The surface this binder covers on ThiS, a thiamine biosynthesis protein from Mycobacteriaceae, is made of a stretch of beta sheet and a neighbouring helix. The strands offer backbone hydrogen bonds and several acidic side chains, while the helix mixes polar residues with leucines.

The target's sequence is: MSAGDDAERSDEEERRMIVRVNADDLEVDDQTTIATLLQSLGYPDRGIAVAIDQAVVPRSGWTTTLSDGAQIEVVTAVQGG

The binder is an antibody Fv, and it starts as: VH: QITLKESGPTLVKPTQTLTLTCTFSGFSLSDSVISLSWIRQPPGKALEWLASIFPLGIIAYNPSLKSRLTVTKDTSKNQVVLTMTNMDPVDTATYYCARSEKFKIDYWGQGTLVTVSS VL: DIQMTQSPSSLSTSVGDRVTITCRASQDISDYLAWYQQKPGKAPKLLIYDADDLHSGVASRFSGSGSGTDFTFTISSLQPEDVATYFCQQYKLLHWTFGQGTKLEIK

Folding the sequences together gives this model.
């Protein structure tokens, strides 16, 4: 039978964490990956490089979930800042 | 067919919390390329971006206002809610909700003027 | 923050004239720049995106150019319905910033 009203509601409340993408702090759920982040923000799927905490992440690593407080840098073909 | 409409109080007192609701129709926030943003315009001044809710539950806030802003959505009612705490007279502005497809803001609500005054 | 500075702040000219408005970014934004039209009491309307791409349904007398830090918006032949405030927006960063606007009037 379904759980009572005093059960944890983690799915509905979604665990939230803060990550930084370039100069922007984003609130995301704890299942967010680099791949889903880039898709959501409309970044192109080519011509970009990604680093987390100053370490380059190859495309094969873009499916791993992010950690709270991750510092993400996304570099596109033309970098102005 | 696509519409957005802001609703909420038009007068608040300093220190009060503002809650604005954007009710939209003609699109879904479950679409992978649609985002919704809150943007304000003080009288006679430039527009200022406040927050955006992106696909897949990603939310960005203006860093100078982040501690005062919360954006939530209610998918059952096609609504996005902005909460802004500790209002001050300098926050007097017209508040817009707006839809973006990718990076293009292509639909705006009519806006609602919020006056913060003693 | 990336500051957007427009010039001029206001402009009064005649129907049929060529109008030029400039926007300067405080740092390189590549071509991530949009131009909007806002009539009194109304929400903004998108005209140009990616610095020089005309948005669907927008009249061909409107155009944009530039990249990097210096951008230009042009109305080739001013029409009466073009009375409005025009402003630019950078979206190089998710923290969008907007120019202060150029109020265009017909004398």
């Amino acid at each position: 039978m379904s759980a009572g009203d005093d059960a944890e509601r983690s799915d509905e409340e979604e665990r939230r964490m803060i990550v930084r993408v370039n100069a922007d702090d984003l609130e995301v759920d704890d299942q967010t990956t680099i791949a889903t982040l880039l898709q959501s923000l409309g970044y192109p799927d080519r011509g970009i490089a990604v680093a987390i905490d100053q370490a380059v992440v190859p495309r094969s690593g873009w499916t791993t979930t992010l950690s709270d407080g991750a510092q993400i840098e996304v570099v596109t073909a033309v970098q102005g800042g | 067919q696509i519409t957005l409409k802001e609703s909420g109080p038009t007068l608040v007192k300093p220190t009060q919390t503002l809650t604005l609701t954007c009710t939209f129709s003609g699109f879904s926030l479950s679409d992978s390329v649609i985002s919704l943003s809150w943007i304000r315009q003080p009288p006679g001044k430039a527009l200022e971006w406040l927050a955006s809710i992106f696909p897949l539950g990603i939310i960005a806030y203006n860093p100078s206002l982040k501690s005062r802003l919360t954006v939530t959505k209610d998918t059952s009612k096609n609504q996005v809610v902005l909460t802004m705490t500790n209002m001050d007279p300098v926050d007097t502005a017209t508040y817009y909700c707006a839809r973006s497809e990718k990076f293009k803001i292509d639909y705006w609500g009519q806006g609602t003027l919020v006056t913060v005054s003693s | 923050d990336i500051q957007m500075t427009q010039s001029p702040s206001s402009l009064s000219t005649s129907v049929g004239d060529r109008v030029t408005i400039t926007c300067r970014a405080s740092q390189d934004i590549s071509d991530y720049l949009a131009w909007y039209q806002q009539k009194p009491g109304k929400a903004p309307k998108l005209l140009i995106y990616d610095a020089d791409d005309l948005h669907s349904g927008v009249a061909s007398r409107f155009s944009g150019s530039g990249s990097g830090t210096d951008f230009t918006f042009t109305i080739s032949s001013l029409q009466p319905e073009d009375v409005a405030t025009y402003f630019c927006q950078q979206y190089k960063l998710l923290h969008w910033t907007f120019g202060q606007g150029t109020k265009l009037e017909i004398k």

Every structure here, and every gain, loss or tie, is computed rather than measured. Numbering runs sequentially along each chain, without an antibody scheme. Binder residues are marked VH or VL, and unmarked ones belong to the target. Each design is made from, and compared with, the best so far, which we call the parent.

We begin with proline in place of VH Leu56, a CDR-H2 residue that rests against Thr36 and Ser40 on the target's helix. The predicted outcome for binding is a decline. The complex has no reliable pose, so we can only suspect that proline's rigid backbone suits this loop poorly.

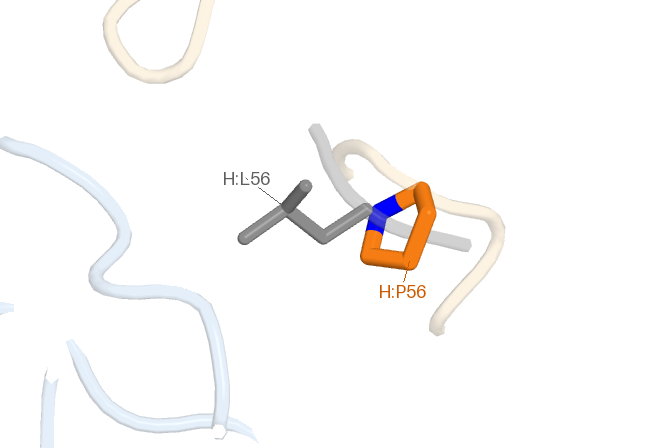
Proline in place of VH Leu56, with the old binder laid onto the new pose, the old side chain gray and the new one orange; target residues, blue in these close-ups, are too distant to appear. Each close-up shows one of several predicted models, with close polar atoms joined by dashes; the discussion ignores those that don't recur across predictions.

Now take aspartate in place of the same VH Leu56, beside Thr36 and Ser40. This variant is predicted to lose affinity. Its placement is also uncertain, though a negative charge may be unwelcome on so acidic a target.

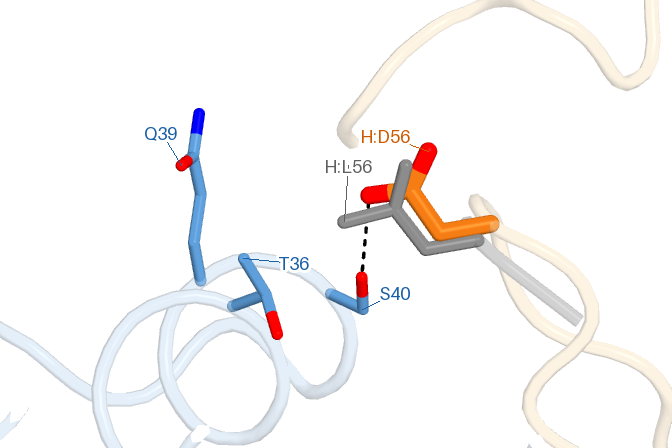
Aspartate in place of VH Leu56, with target Thr36, Gln39 and Ser40.

Further along CDR-H2, we have leucine in place of VH Ile59, whose backbone hydrogen-bonds to the backbone of Glu27. Under this substitution, modelled binding is far better, and the design becomes the parent. Leucine keeps the bond and also lies against Glu27. Moving the branch point one carbon outward probably lets the side chain fit along the strand.

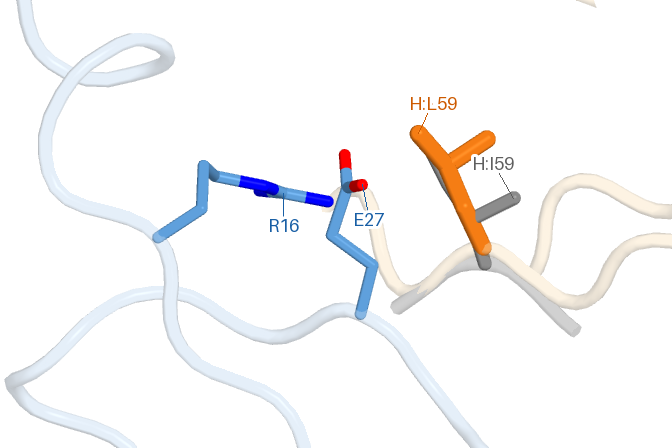
Leucine in place of VH Ile59, with target Arg16 and Glu27.

Two substitutions come together next: isoleucine in place of VH Phe54, which leans on Leu41, and glutamate in place of VH Gly57, whose backbone bonds to Arg16. In the prediction, this design falls far short of the parent. With no dependable pose, we cannot separate the loss of the ring from the added charge.

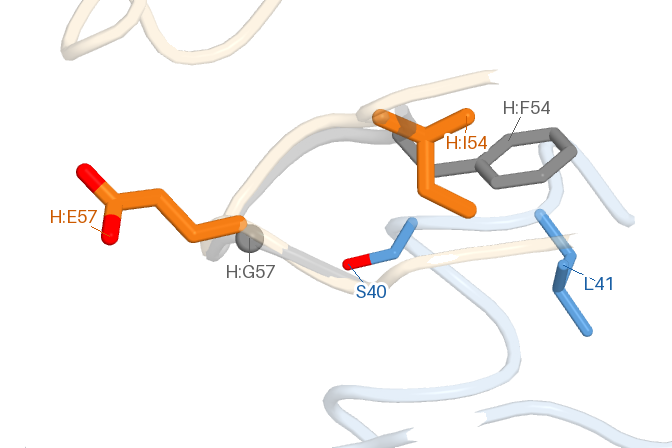
Isoleucine in place of VH Phe54 and glutamate in place of VH Gly57, with target Ser40 and Leu41.

Over in CDR-L3, consider tyrosine in place of VL Leu94, which makes a backbone hydrogen bond to Asp24 and nestles against Asp24, Leu26 and Leu41. With tyrosine introduced, computed affinity falls sharply. No clear binding mode emerges; the ring may be too large for the space between strand and helix.

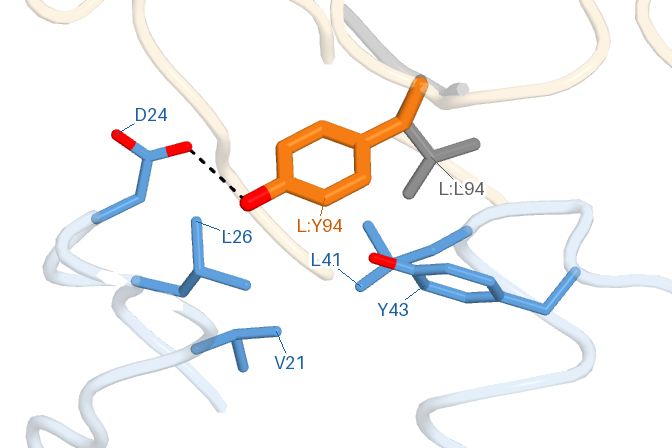
Tyrosine in place of VL Leu94, with the old binder laid onto the new pose and target Val21, Asp24, Leu26, Leu41 and Tyr43.

Back in CDR-H2, we have asparagine in place of VH Gly57, the backbone partner of Arg16. The predicted outcome is an improvement, and asparagine is carried forward. The same bond remains and no new one appears, so the contacts do not explain the gain. Asparagine tolerates many backbone shapes that glycine favors, and may hold the loop with less flexibility.

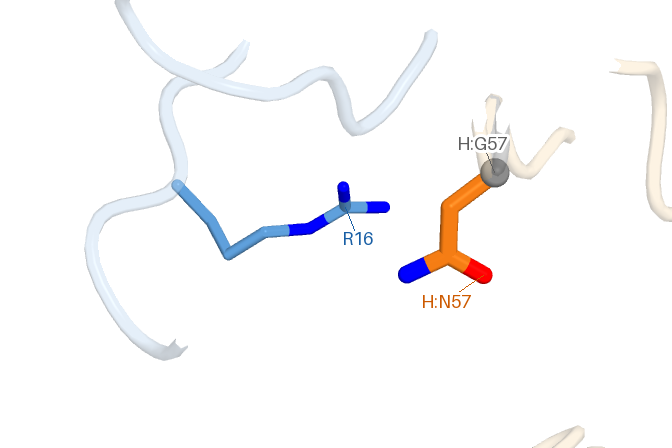
Asparagine in place of VH Gly57, with target Arg16.

The next design has tyrosine in place of VH Ala60, which only grazes Asp25 and Leu26, and lysine in place of VL Leu94, which meets Asp24, Leu26 and Leu41. This variant is expected to lose a great deal of affinity, and it cannot be placed with confidence. Crowding by the ring or a charge among the target's leucines could each be responsible.

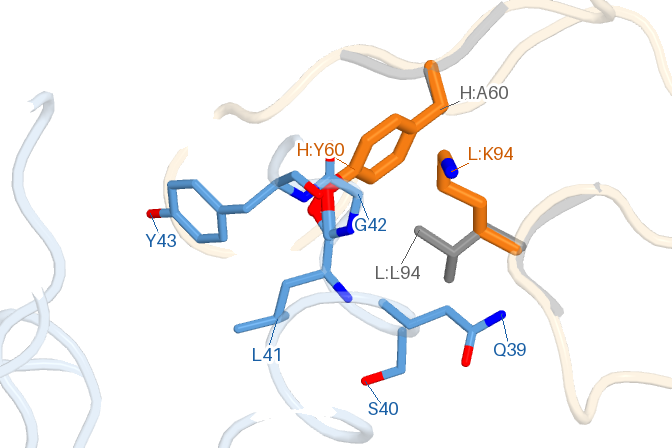
Tyrosine in place of VH Ala60 and lysine in place of VL Leu94, with the old binder laid onto the new pose and target Gln39 through Tyr43.

What about alanine in place of VL Leu94, against those same three target residues? Modelled binding is essentially unaffected, and the parent stays. Alanine keeps the backbone bond and the contact with Asp24, but no longer reaches Leu26 or Leu41. That extra hydrophobic reach appears dispensable.

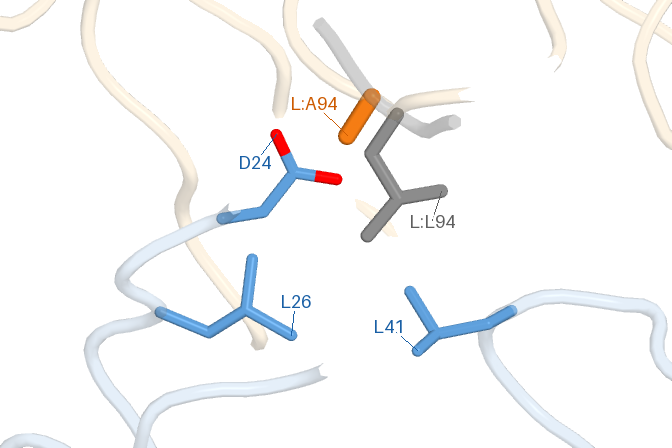
Alanine in place of VL Leu94, with target Asp24, Leu26 and Leu41.

Now we pair glutamine in place of VH Asn57, bonded to Arg16, with asparagine in place of VL Asp31, a CDR-L1 residue that brushes Gln79. The design is predicted to underperform the parent. The Arg16 bond survives, VL Asn31 has no lasting contact, and VH Ser32 comes to rest on Gln39. Glutamine may suit the loop less well, but either substitution could carry the cost.

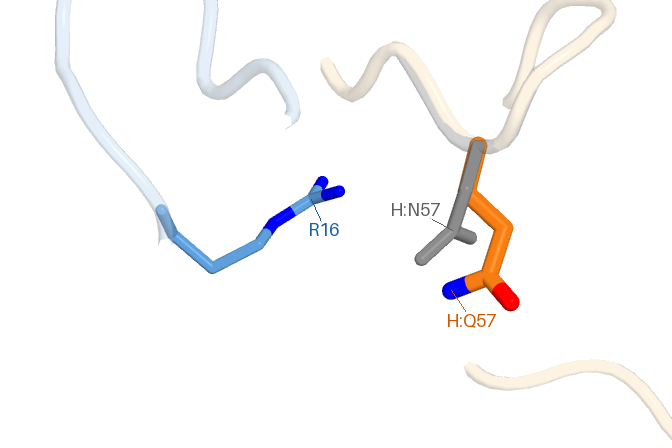
Glutamine in place of VH Asn57, with target Arg16.

Next is serine in place of VH Ala60, at the fringe of Asp25 and Leu26. With serine introduced, computed affinity holds about steady, and the parent keeps alanine. The contact remains just as faint, suggesting that the hydroxyl finds nothing useful to do.

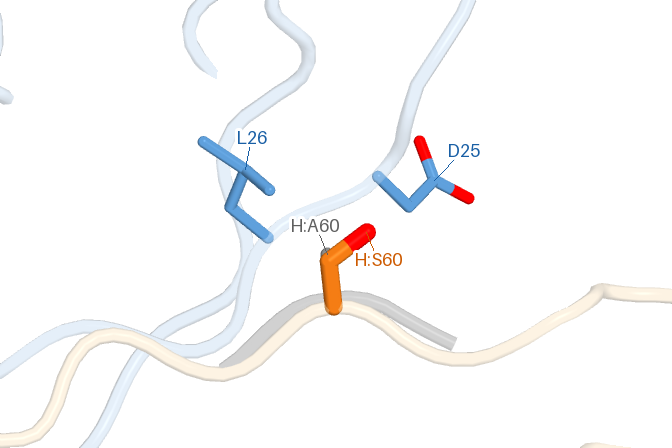
Serine in place of VH Ala60, with target Asp25 and Leu26.

Another pair puts glutamate in place of VH Asn57, by Arg16, and histidine in place of VL Leu93, which sits against Ala23 in a target loop. The predicted outcome is a steep decline. The Arg16 bond persists, but histidine only skims Ala23 and Asp24, and VL Leu94 loses touch with Leu41. Looser CDR-L3 packing and the added acid are both plausible causes.

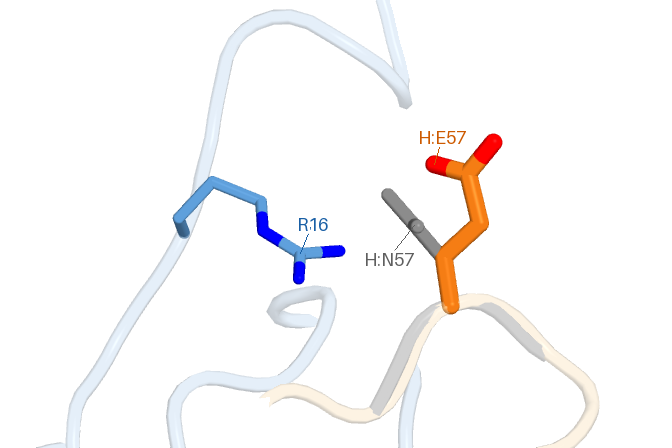
Glutamate in place of VH Asn57, with target Arg16.

We return to the helix with asparagine in place of VH Leu56, which in this parent contacts Thr36. The variant roughly keeps its predicted affinity, so the parent is unchanged. Asparagine still rests on Thr36 and adds a hydrogen bond to Ser40, perhaps an even trade for leucine's hydrophobic surface.

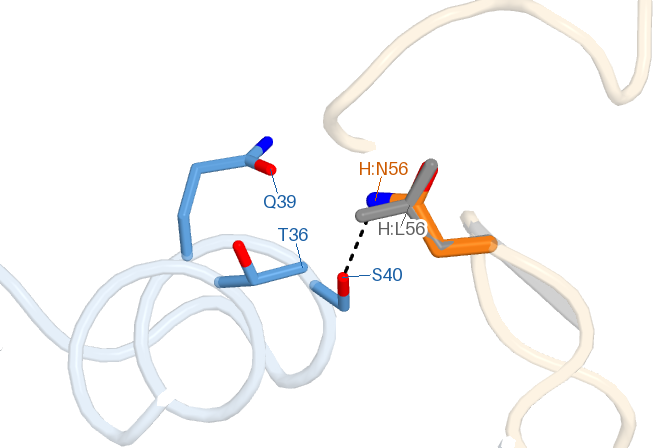
Asparagine in place of VH Leu56, with target Thr36, Gln39 and Ser40.

In CDR-H3, we have leucine in place of VH Phe103, which covers Leu41 and Gly42 at the end of the helix. Modelled binding is little affected, and phenylalanine stays. Leucine gives up Gly42 but holds Leu41, so a smaller hydrophobic group seems sufficient.

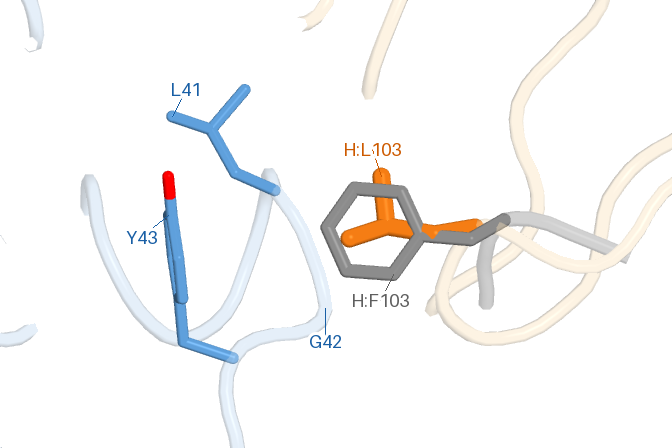
Leucine in place of VH Phe103, with target Leu41, Gly42 and Tyr43.

Now consider aspartate in place of VH Asn57, again at the backbone bond to Arg16. This design is computed to perform far below the parent. The bond is intact, but the new carboxylate lies near the target's Glu14. Because aspartate and asparagine are so alike in shape, charge repulsion is the likely reason, and it would also fit both designs with glutamate here.

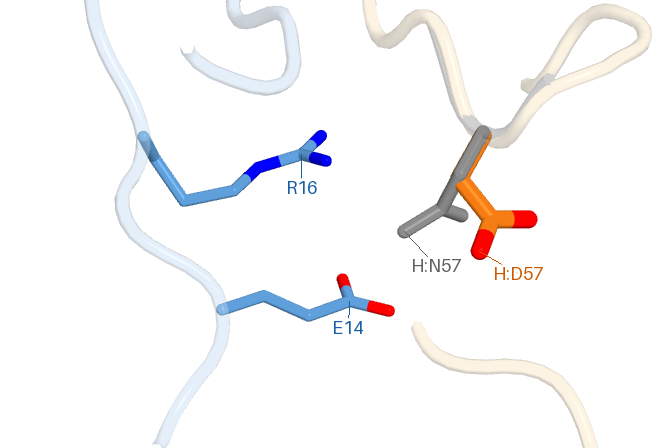
Aspartate in place of VH Asn57, with target Glu14 and Arg16.

Next, asparagine in place of VH Leu56, on Thr36, comes with alanine in place of VL Leu94, on Asp24, Leu26 and Leu41. With both introduced, predicted affinity rises, and this becomes the parent. As before, asparagine touches Thr36 and bonds to Ser40, while alanine holds only Asp24. In addition, VH Ser32 gains a backbone hydrogen bond to Gln39, and VL Leu93 settles against Asp24. Each substitution is neutral alone, so together they may let the Fv seat itself a little differently.

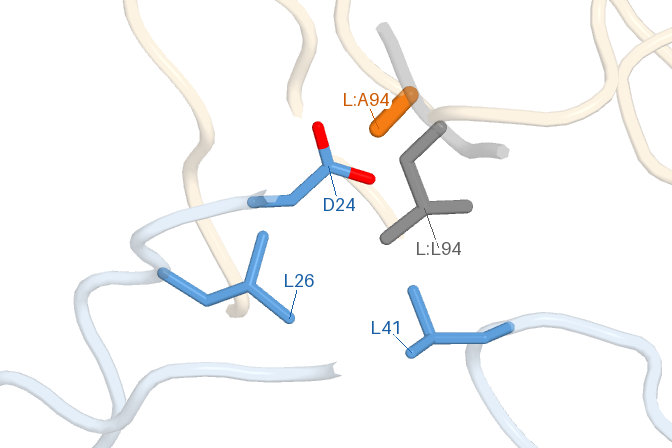
Alanine in place of VL Leu94, with target Asp24, Leu26 and Leu41.

Then comes glycine in place of VL Ala94, which both touches Asp24 and bonds to it through the backbone. The predicted outcome is a decline. The bond remains, but the packing goes, and VL Leu93 comes away from Ala23 and Asp24. A new hydrogen bond from VH Asn56 to Gln39 and a salt bridge from VH Lys66 to Asp25 apparently do not compensate. Glycine may leave CDR-L3 too mobile.

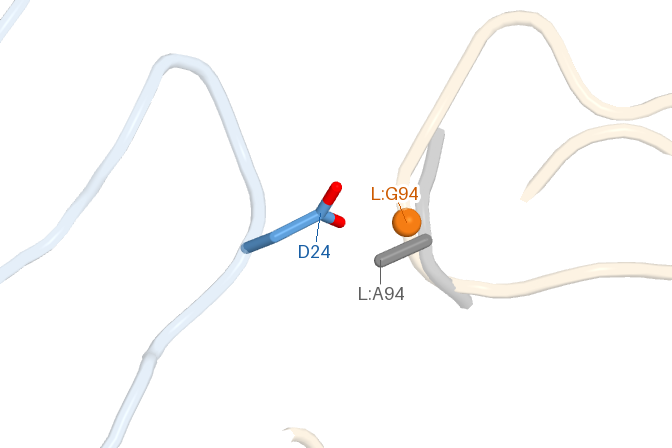
Glycine in place of VL Ala94, with target Asp24.

The best design overall therefore carries VH Asn56, VH Asn57, VH Leu59 and VL Ala94. Its interface is modelled with confidence, and its predicted binding is far better than that of the starting design.

Its sequence is: VH: QITLKESGPTLVKPTQTLTLTCTFSGFSLSDSVISLSWIRQPPGKALEWLASIFPNNILAYNPSLKSRLTVTKDTSKNQVVLTMTNMDPVDTATYYCARSEKFKIDYWGQGTLVTVSS VL: DIQMTQSPSSLSTSVGDRVTITCRASQDISDYLAWYQQKPGKAPKLLIYDADDLHSGVASRFSGSGSGTDFTFTISSLQPEDVATYFCQQYKLAHWTFGQGTKLEIK

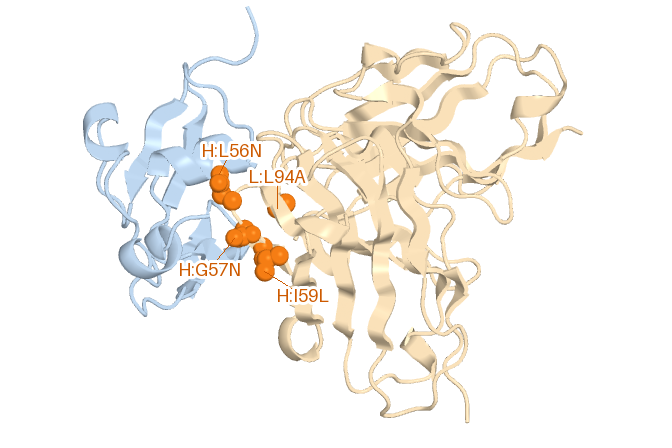
The whole final complex, with the target pale blue, the binder pale orange and the side chains that differ from the start as orange spheres.

So what does this target want from a binder? The predictions favor an interface carried by CDR-H2 and CDR-L3, with backbone hydrogen bonds from VH Pro55 to Ser40, VH Asn57 to Arg16, VH Leu59 to Glu27, and VL Ala94 and VL His95 to Asp24. Hydrophobic side chains fill in around them: VH Ile58 on Leu26, Val28 and Leu37, VH Phe54 and VH Phe103 on Leu41, and VL Leu93 on Ala23 and Asp24.

Among the side chains compared, the predictions favor leucine at VH 59 and neutral asparagine at VH 57, along with asparagine at VH 56 when it is paired with alanine at VL 94. They accept leucine at VH 103 and serine at VH 60. They argue against proline or aspartate at VH 56, against either tyrosine or glycine at VL 94, and strongly against a negative charge at VH 57, within reach of the target's Glu14.